Target, a nucleotidyltransferase domain-containing protein from an unclassified Treponema: MDTPSLDPVIATLLAELRASLGPAIREVWLFGSRARGDAQDGSDYDLLVVANGEVSDLKRKVQDAEWACMELHNALVSSIVYTEAQWDERKQTPFGWNIQREGKLVA

Starting nanobody: QVQLQESGGGLVQPGGSLRLSCAASGSVSSIYAMGWYRQPPGKQREWVATILKSGGINYADSVKGRFAISRDNAKNTVYLQMNDLKPEDTAVYYCNALQKGSVSWGQGTQVTVSS

Backbone model:
């Protein structure tokens, strides 16, 4: 479930999300070029955060965590935030299939 | 990079207490966050608690109210006070430390809660 990450940017994002949301975090997926292994230096991190809570509050806390990644690592993290119910629905779309096929579950 | 050494594990009866320590050495001045994780027998490693340099703290639901994370900045050591221990708390406990450009892990300390 909670797989330790060797990537410091992902570790920073997770540390911030853990501090602010704790157990409300359900799943965190890395996708895009960094999940595929074809990222170049400086490529964005594409993350999906699945969490319990009110969506606007979740997005604000995820934005704070993205900001920490920029400040500490000069890394741009672009996150999509879903509740568990929203993710259950989006799993059955081409977007959701792509994440489940190519993504890496990081928390 | 930092080196981390966990200590304080052991065998304890249900209801008992233990205090784990995670001492950091090396390039410790830039540690951004530290955390505790545990790996129960036959299970995946799971998050337990986090403390940020800024002071933000949170816990997994299963330990909230029983465990307390704290930090001694002079000693570069993070503690996990574990109270009211239960058999399901049996695991190898790991600490980690996050800095710019690196994540470091300790080798773990065994906690066994058994009658």
């Amino acid at each position: 479930m909670d797989t330790p990450s060797l990537d410091p940017v992902i570790a920073t994002l997770l540390a911030e999300l853990r501090a602010s949301l704790g157990p409300a975090i359900r799943e965190v997926w890395l996708f895009g070029s960094r999940a595929r292994g074809d990222a170049q230096d400086g490529s964005d991190y594409d993350l999906l955060v699945v969490a319990n809570g009110e969506v606007s509050d979740l997005k604000r806390k995820v934005q704070d965590a993205e900001w920490a990644c920029m400040e500490l690592h000069n890394a741009l993290v672009s996150s999509i935030v879903y509740t568990e119910a929203q993710w259950d629905e989006r799993k059955q779309t081409p977007f959701g299939w792509n994440i489940q096929r190519e993504g890496k579950l990081v928390a | 990079q930092v080196q981390l050494q966990e200590s304080g594990g052991g065998l304890v009866q249900p209801g008992g207490s233990l205090r784990l320590s995670c001492a950091a050495s090396g390039s410790v001045s830039s540690i951004y966050a530290m955390g505790w994780y545990r790996q129960p027998p036959g299970k995946q490693r799971e998050w337990v608690a986090t403390i940020l340099k800024s002071g933000g703290i949170n816990y997994a639901d299963s330990v909230k109210g029983r465990f307390a994370i704290s930090r001694d900045n002079a000693k570069n050591t993070v503690y996990l006070q574990m109270n009211d221990l239960k058999p399901e708390d049996t695991a190898v406990y790991y600490c980690n430390a996050l800095q710019k450009g690196s994540v470091s892990w300790g080798q773990g300390t065994q906690v066994t809660v058994s009658s």

The site was largely helical, running from the target's N-terminus to Pro23 and taking in a second helix around Leu72. The nanobody met it with all three CDR loops and with framework residues, including Arg45, Trp47 and Trp105. Residues are numbered sequentially along each chain, not by an antibody scheme. Every structure and binding effect described here was computed, and none was measured. Each design carried one swap and was compared with the working design, the best obtained up to that point.

## Arginine at position 32

The first swap was Tyr32→Arg, in CDR1. The tyrosine lay against the target's Thr12, Glu16 and Leu72 and hydrogen-bonded to Glu16. The change was predicted to impair binding severely, and no reliable complex emerged. Although arginine could in principle pair with Glu16, it probably could not replace a flat ring bridging two helices.

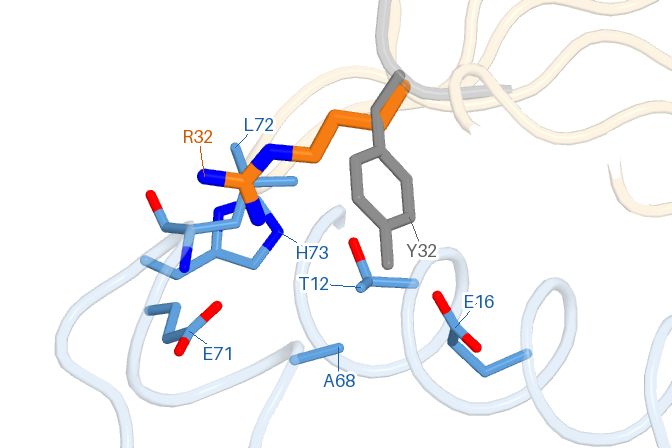
Tyr32→Arg laid onto the earlier pose near target Thr12, Glu16 and Leu72, with the old side chain gray, the new one orange and target residues blue. Here and below, any dashes link polar atoms that lie close in one sampled model; the discussion ignores those that don't recur across predictions.

## Methionine at position 32

Tyr32→Met replaced the same ring, and its bond to target Glu16, with a flexible nonpolar chain. This was expected to reduce affinity sharply. The nanobody could not be placed with confidence, suggesting that hydrophobicity without tyrosine's shape and hydroxyl was insufficient.

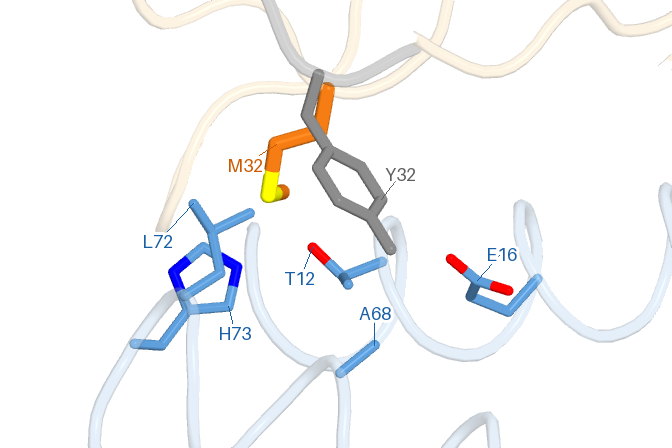
Tyr32→Met superposed on the earlier pose, beside target Thr12, Glu16 and Leu72.

## Arginine at position 103

In CDR3, Val103→Arg altered a residue resting on the target's Pro8. The swap was predicted to be very harmful and left the binding mode uncertain. A long, charged side chain was probably ill suited to close packing against a proline ring.

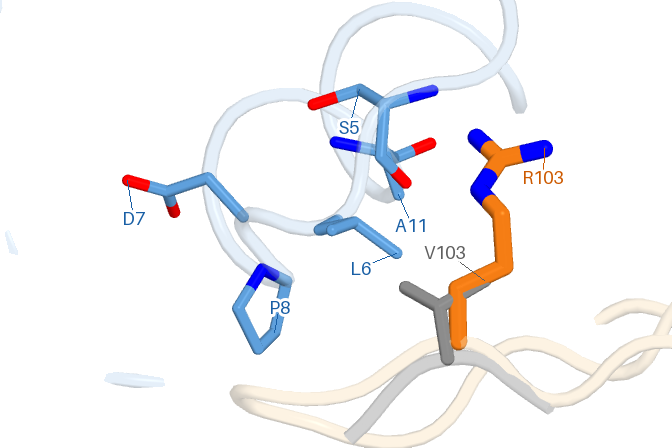
Val103→Arg overlaid on the earlier pose, with target Ser5 to Pro8 and Ala11.

## Asparagine at position 34

Met34→Asn changed a CDR1 residue that had no lasting contact with the target. It was predicted to improve binding and entered the working design. The asparagine made no steady contact either, so the contacts did not explain the gain. This position usually faces the nanobody core, and an indirect effect on the loop was possible.

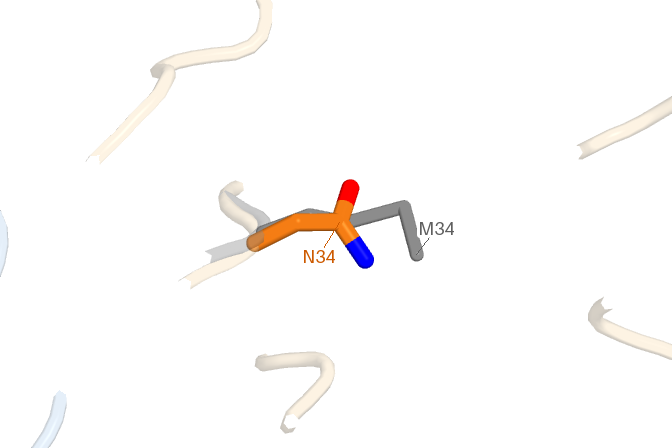
Met34→Asn, with no target residue near enough to be drawn.

## Tryptophan at position 50

Thr50→Trp put the largest side chain where a small CDR2 residue had touched target Ala15. A large loss of affinity was expected, and the complex had no dependable arrangement. There was probably too little room for an indole so close to the target helix.

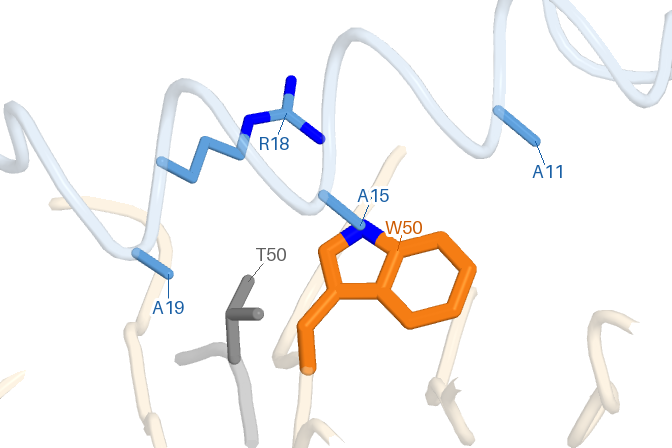
Thr50→Trp with target Ala11, Ala15, Arg18 and Ala19.

## Glutamine at position 32

Tyr32→Gln removed the tyrosine that, in the working design, contacted target Glu16 and Leu72 and hydrogen-bonded to the former. This was expected to hurt badly, and again no trustworthy pose resulted. With charged, nonpolar and neutral polar replacements faring alike, the position seemed to need a ring and a hydrogen-bond donor together.

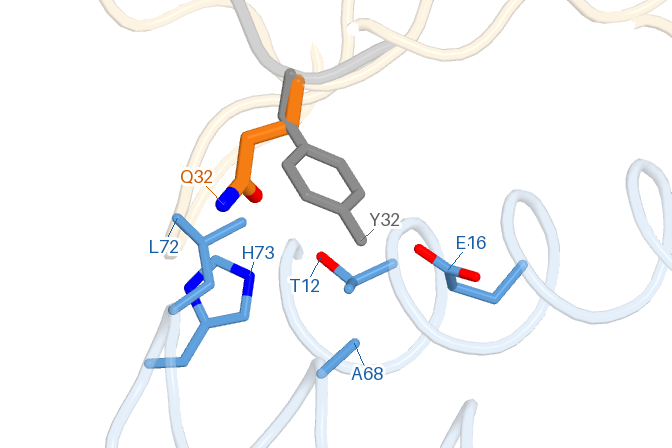
Tyr32→Gln set onto the earlier pose, near target Thr12, Glu16 and Leu72.

## Arginine at position 56

Gly56→Arg added a side chain to a CDR2 position that had only grazed target Ala19. The swap was expected to enhance affinity and was carried forward alongside Asn34. The arginine packed against Ala19, although the benefit may have come simply from replacing a flexible glycine and steadying the loop.

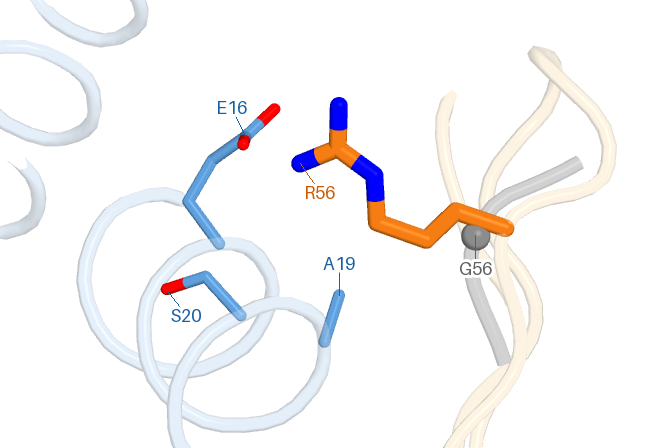
Gly56→Arg beside target Glu16, Ala19 and Ser20.

## Leucine at position 50

Thr50→Leu enlarged a residue that now only brushed the target's Ala15 and Arg18. It was predicted to be harmful. Leucine reached target Arg18 and Ala19, and nanobody Tyr37 gained a hydrogen bond to Arg18. However, Tyr32 lost its packing on target Glu16, as did Asn58 on Ala19 and Gly22. The extra bulk apparently displaced neighboring contacts, consistent with the tryptophan result.

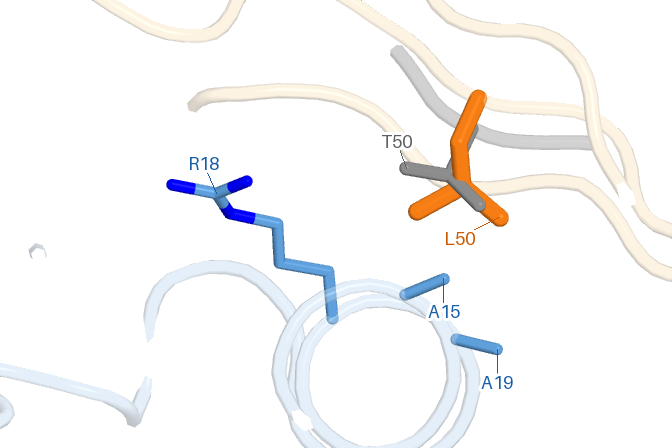
Thr50→Leu facing target Ala15, Arg18 and Ala19.

## Glutamate at position 58

Asn58→Glu changed a CDR2 residue that hydrogen-bonded to the backbone of target Arg18 and Ala19 and packed on Ala19 and Gly22. Binding was predicted to be greatly impaired. Glutamate kept the packing but lost both bonds, despite gains elsewhere between nanobody Tyr37 and target Arg18 and between nanobody Arg45 and target Asp2. Carbonyls exposed at a helix end favor a donor such as asparagine's amide, and would probably repel a carboxylate.

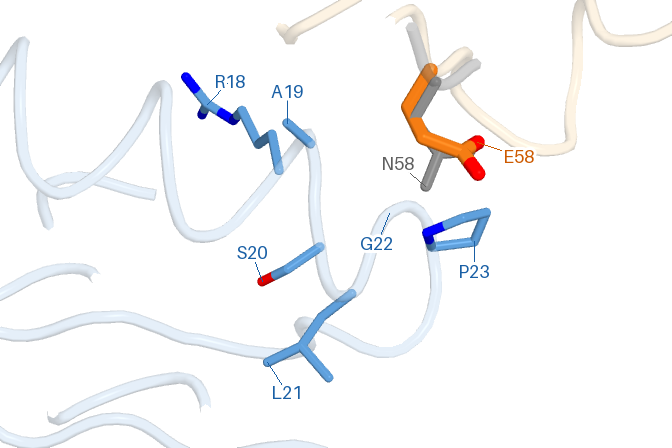
Asn58→Glu next to the target stretch from Arg18 to Pro23.

## Isoleucine at position 98

Leu98→Ile moved the branch point of a CDR3 side chain lying on target Pro8, Ala11 and Thr12. This was expected to help, and it joined Asn34 and Arg56 in the working design. Isoleucine gave up Pro8 but kept Ala11 and Thr12. Meanwhile, nanobody Tyr32 packed on target Thr12, Thr50 packed on Ala15, and Arg45 formed a salt bridge with Asp2. The β-branched shape may have let the whole face seat more closely.

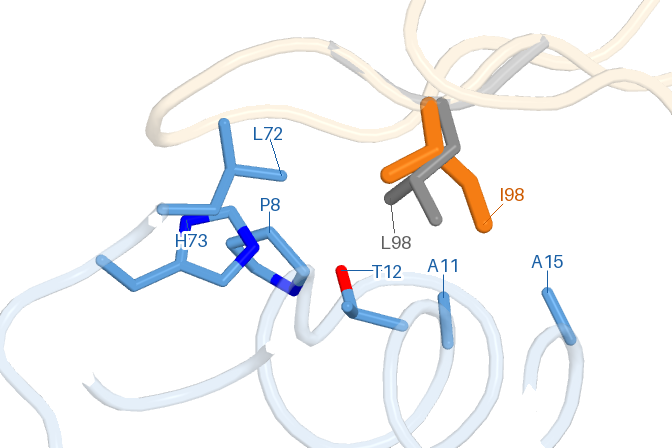
Leu98→Ile with nearby target residues, including Pro8, Ala11 and Thr12.

## Tyrosine at position 98

Ile98→Tyr placed an aromatic ring where isoleucine met target Ala11 and Thr12. The swap was predicted to be highly harmful, with no well-defined complex. A space that suited compact aliphatic residues was probably too tight for tyrosine.

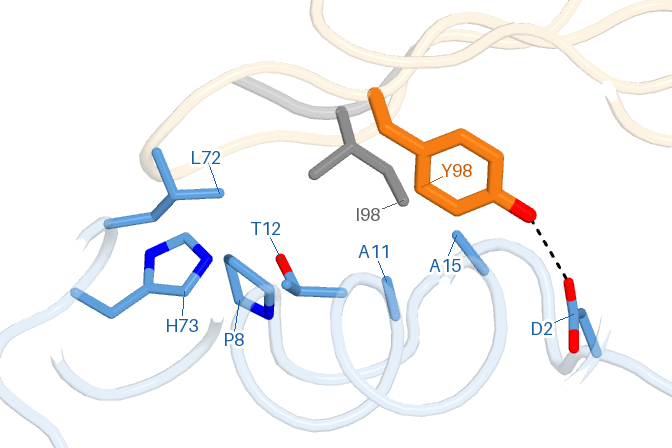
Ile98→Tyr among target residues including Pro8, Ala11, Thr12 and Ala15.

## Methionine at position 102

Ser102→Met lengthened a CDR3 residue in only glancing contact with target Pro8. It was predicted to be harmless but no improvement, and serine was retained. Methionine scarcely reached Pro8 either, suggesting that the side chain lay mostly outside the interface.

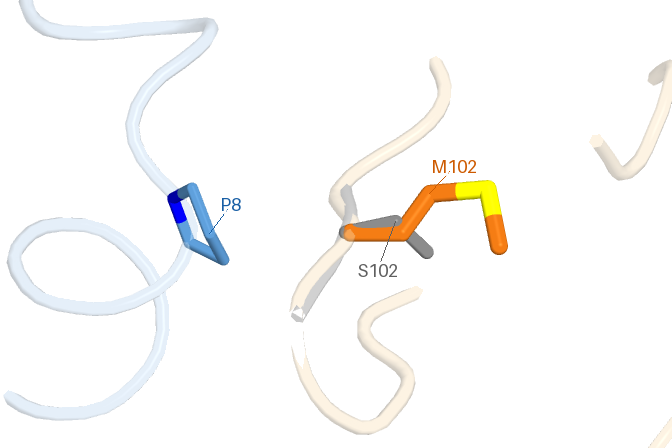
Ser102→Met near target Pro8.

## Phenylalanine at position 101

Gly101→Phe altered a CDR3 residue whose backbone hydrogen-bonded to target His73. A reduction in affinity was expected. Phenylalanine only skimmed target Pro8, and the His73 bond passed to the backbone of nanobody Lys100. Farther away, nanobody Arg45 lost its contacts with target Met1, Asp2 and Ser5. Glycine may have allowed a loop shape that kept both edges of the site engaged.

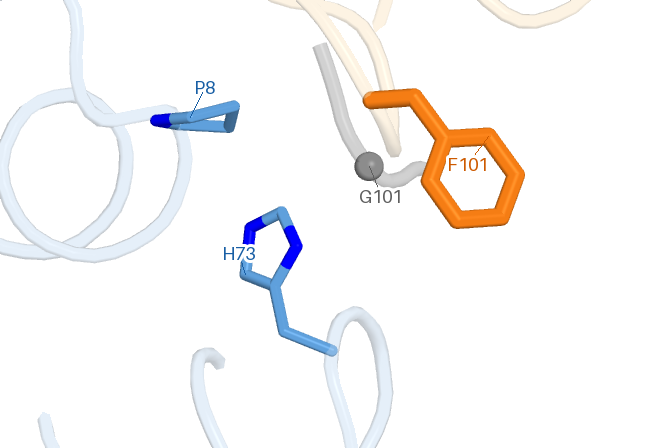
Gly101→Phe with target Pro8 and His73.

## Tyrosine at position 100

Lys100→Tyr exchanged the CDR3 lysine lying against target Leu72. The design was expected to hurt binding considerably. Tyrosine still packed on Leu72, but nanobody Arg45 lost target Met1 and Ser5, and framework Tyr94 also lost Met1. The local contact offered no explanation, though the rigid ring may have tilted the nanobody away from the target's N-terminus.

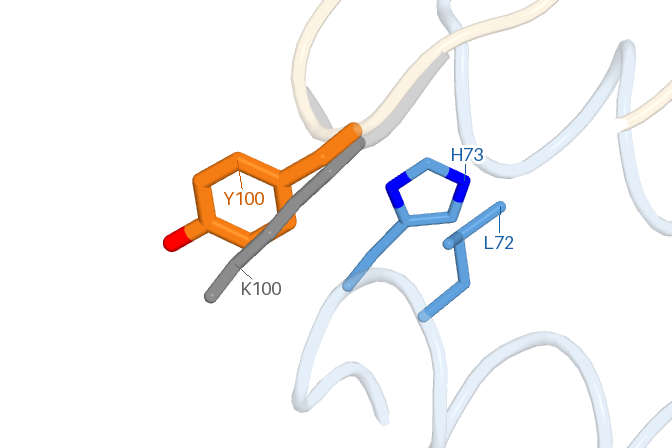
Lys100→Tyr beside target Leu72 and His73.

## Serine at position 56

Arg56→Ser shortened the side chain that now lay across target Ala19 and Ser20. Predicted affinity was essentially unchanged, and arginine stayed. Serine made only faint contact with Ala19, so neither arginine's charge nor its packing appeared necessary. The earlier gain more likely reflected the removal of glycine.

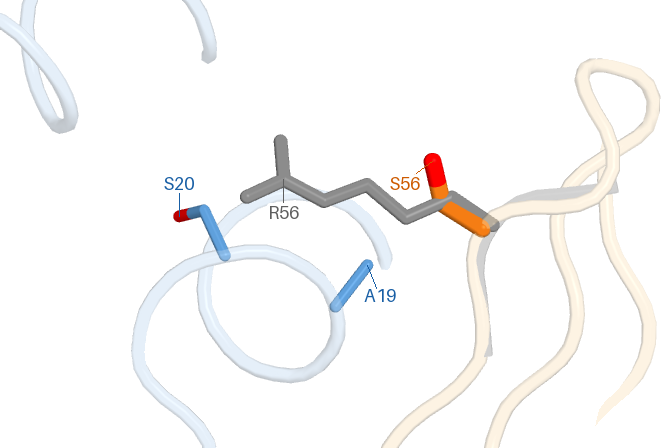
Arg56→Ser near target Ala19 and Ser20.

## Lysine at position 56

Arg56→Lys kept a positive charge on the residue contacting target Ala19 and Ser20. The swap was expected neither to help nor to hurt, and was not adopted. Lysine reproduced both contacts, in keeping with a tolerant position at the rim.

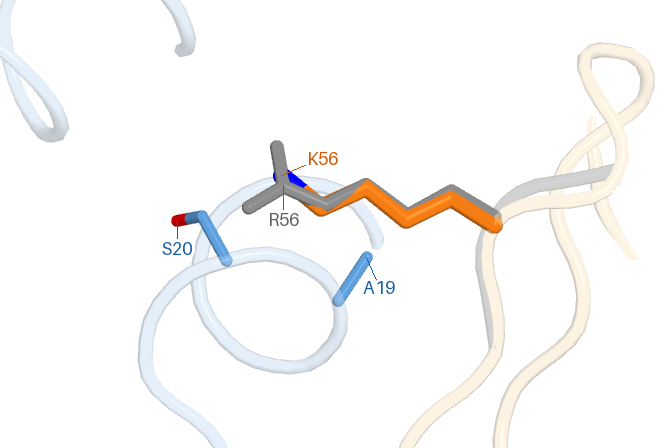
Arg56→Lys alongside target Ala19 and Ser20.

## Proline at position 57

Ile57→Pro changed a CDR2 residue that was marginally in touch with target Ala19. It was predicted to impair binding. Proline made no steady contact, and its neighbors suffered: Arg56 lost its packing on target Ala19 and Asn58 on Gly22. Nanobody Tyr94 also parted from target Met1. Proline's constrained backbone probably distorted this stretch of CDR2.

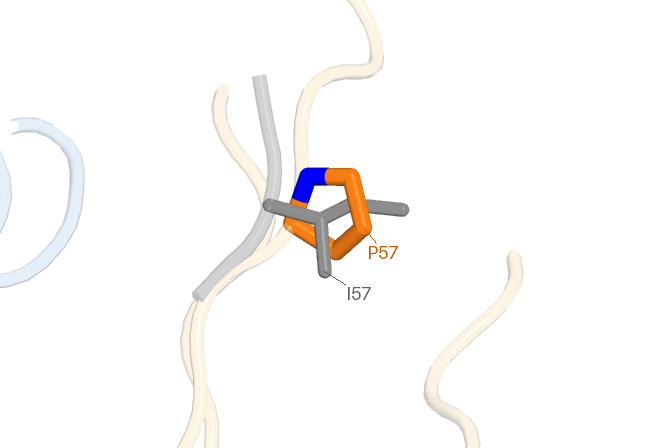
Ile57→Pro, with no target residue within drawing distance.

## Leucine at position 58

Asn58→Leu substituted a nonpolar residue of similar size for the amide bonded to the backbone of target Arg18 and Ala19. This was expected to reduce affinity greatly. Leucine packed on both residues but could bond to neither, although nanobody Arg56 picked up a bond to the Ala19 backbone. Packing was also lost between Tyr32 and target Glu16, Trp47 and target Gly22, and Thr50 and target Ala15. The asparagine's bonds had probably helped hold the wider interface in register.

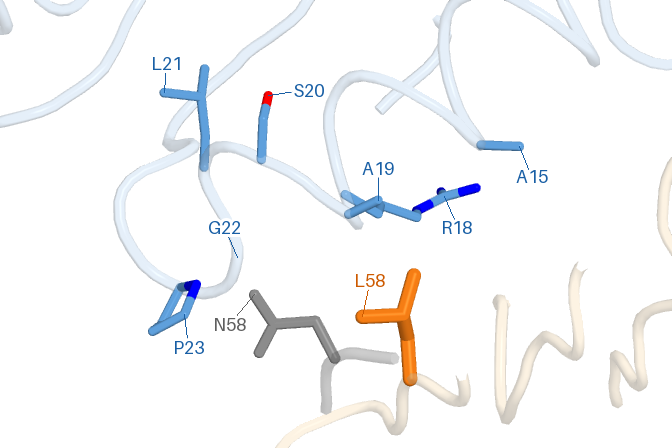
Asn58→Leu with target Ala15 and the segment from Arg18 to Pro23.

## Methionine at position 58

Asn58→Met offered a more flexible chain in place of the same two bonds to the target backbone. It was predicted to be harmful, though less so than glutamate or leucine. Methionine packed on target Arg18, Ala19 and Gly22, while nanobody Thr50 lost target Ala15. Flexibility may have eased the fit, but all three replacements lacked the hydrogen bonds, the likeliest common cause of their losses.

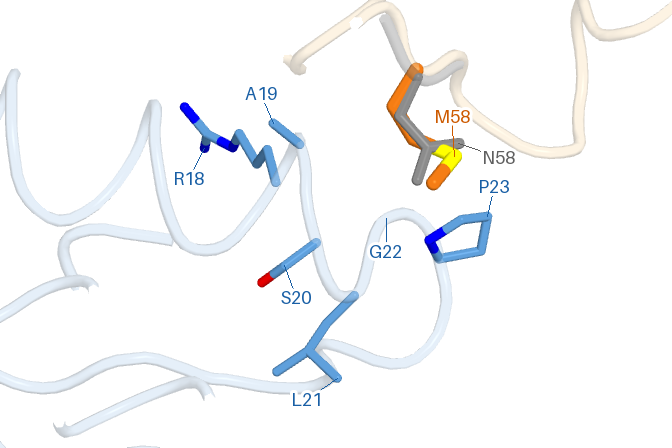
Asn58→Met against target residues Arg18 to Pro23.

## The resulting design and the needs of the site

The best design overall was Met34→Asn + Gly56→Arg + Leu98→Ile, with the sequence: QVQLQESGGGLVQPGGSLRLSCAASGSVSSIYANGWYRQPPGKQREWVATILKSGRINYADSVKGRFAISRDNAKNTVYLQMNDLKPEDTAVYYCNAIQKGSVSWGQGTQVTVSS

It was predicted to bind far better than the starting nanobody, and its interface was modelled with confidence.

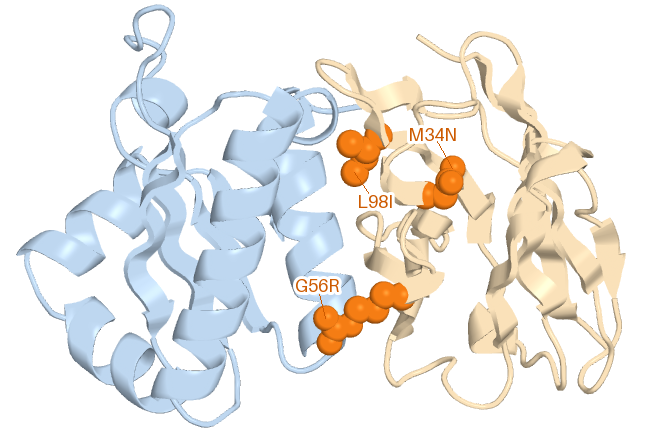
The final complex, with the target pale blue, the nanobody pale orange and the side chains that differ from the start as orange spheres.

The predictions favored two polar anchors on the binder: tyrosine at 32, spanning target Thr12, Glu16 and Leu72, and asparagine at 58, bonding to the backbone of target Arg18 and Ala19. Along the helix between Pro8 and Ala19, they favored compact side chains, namely valine at binder position 103, isoleucine at 98 and threonine at 50. Lys100 and Gly101 were best kept against target Leu72 and His73. Framework Arg45, Tyr94 and Trp105 covered the target's N-terminus, and Tyr37 and Trp47 met its Arg18, although none of these was varied.

Binder position 56 did equally well with arginine, lysine or serine, and 102 accepted serine or methionine. Asparagine was preferred to methionine at 34 for reasons the contacts did not reveal. The predictions argued against replacing either anchor, against larger residues at 50, aromatic rings at 98, 100 or 101, arginine at 103 and proline at 57. On this target, they favored a close fit that preserved the existing hydrogen bonds over added bulk.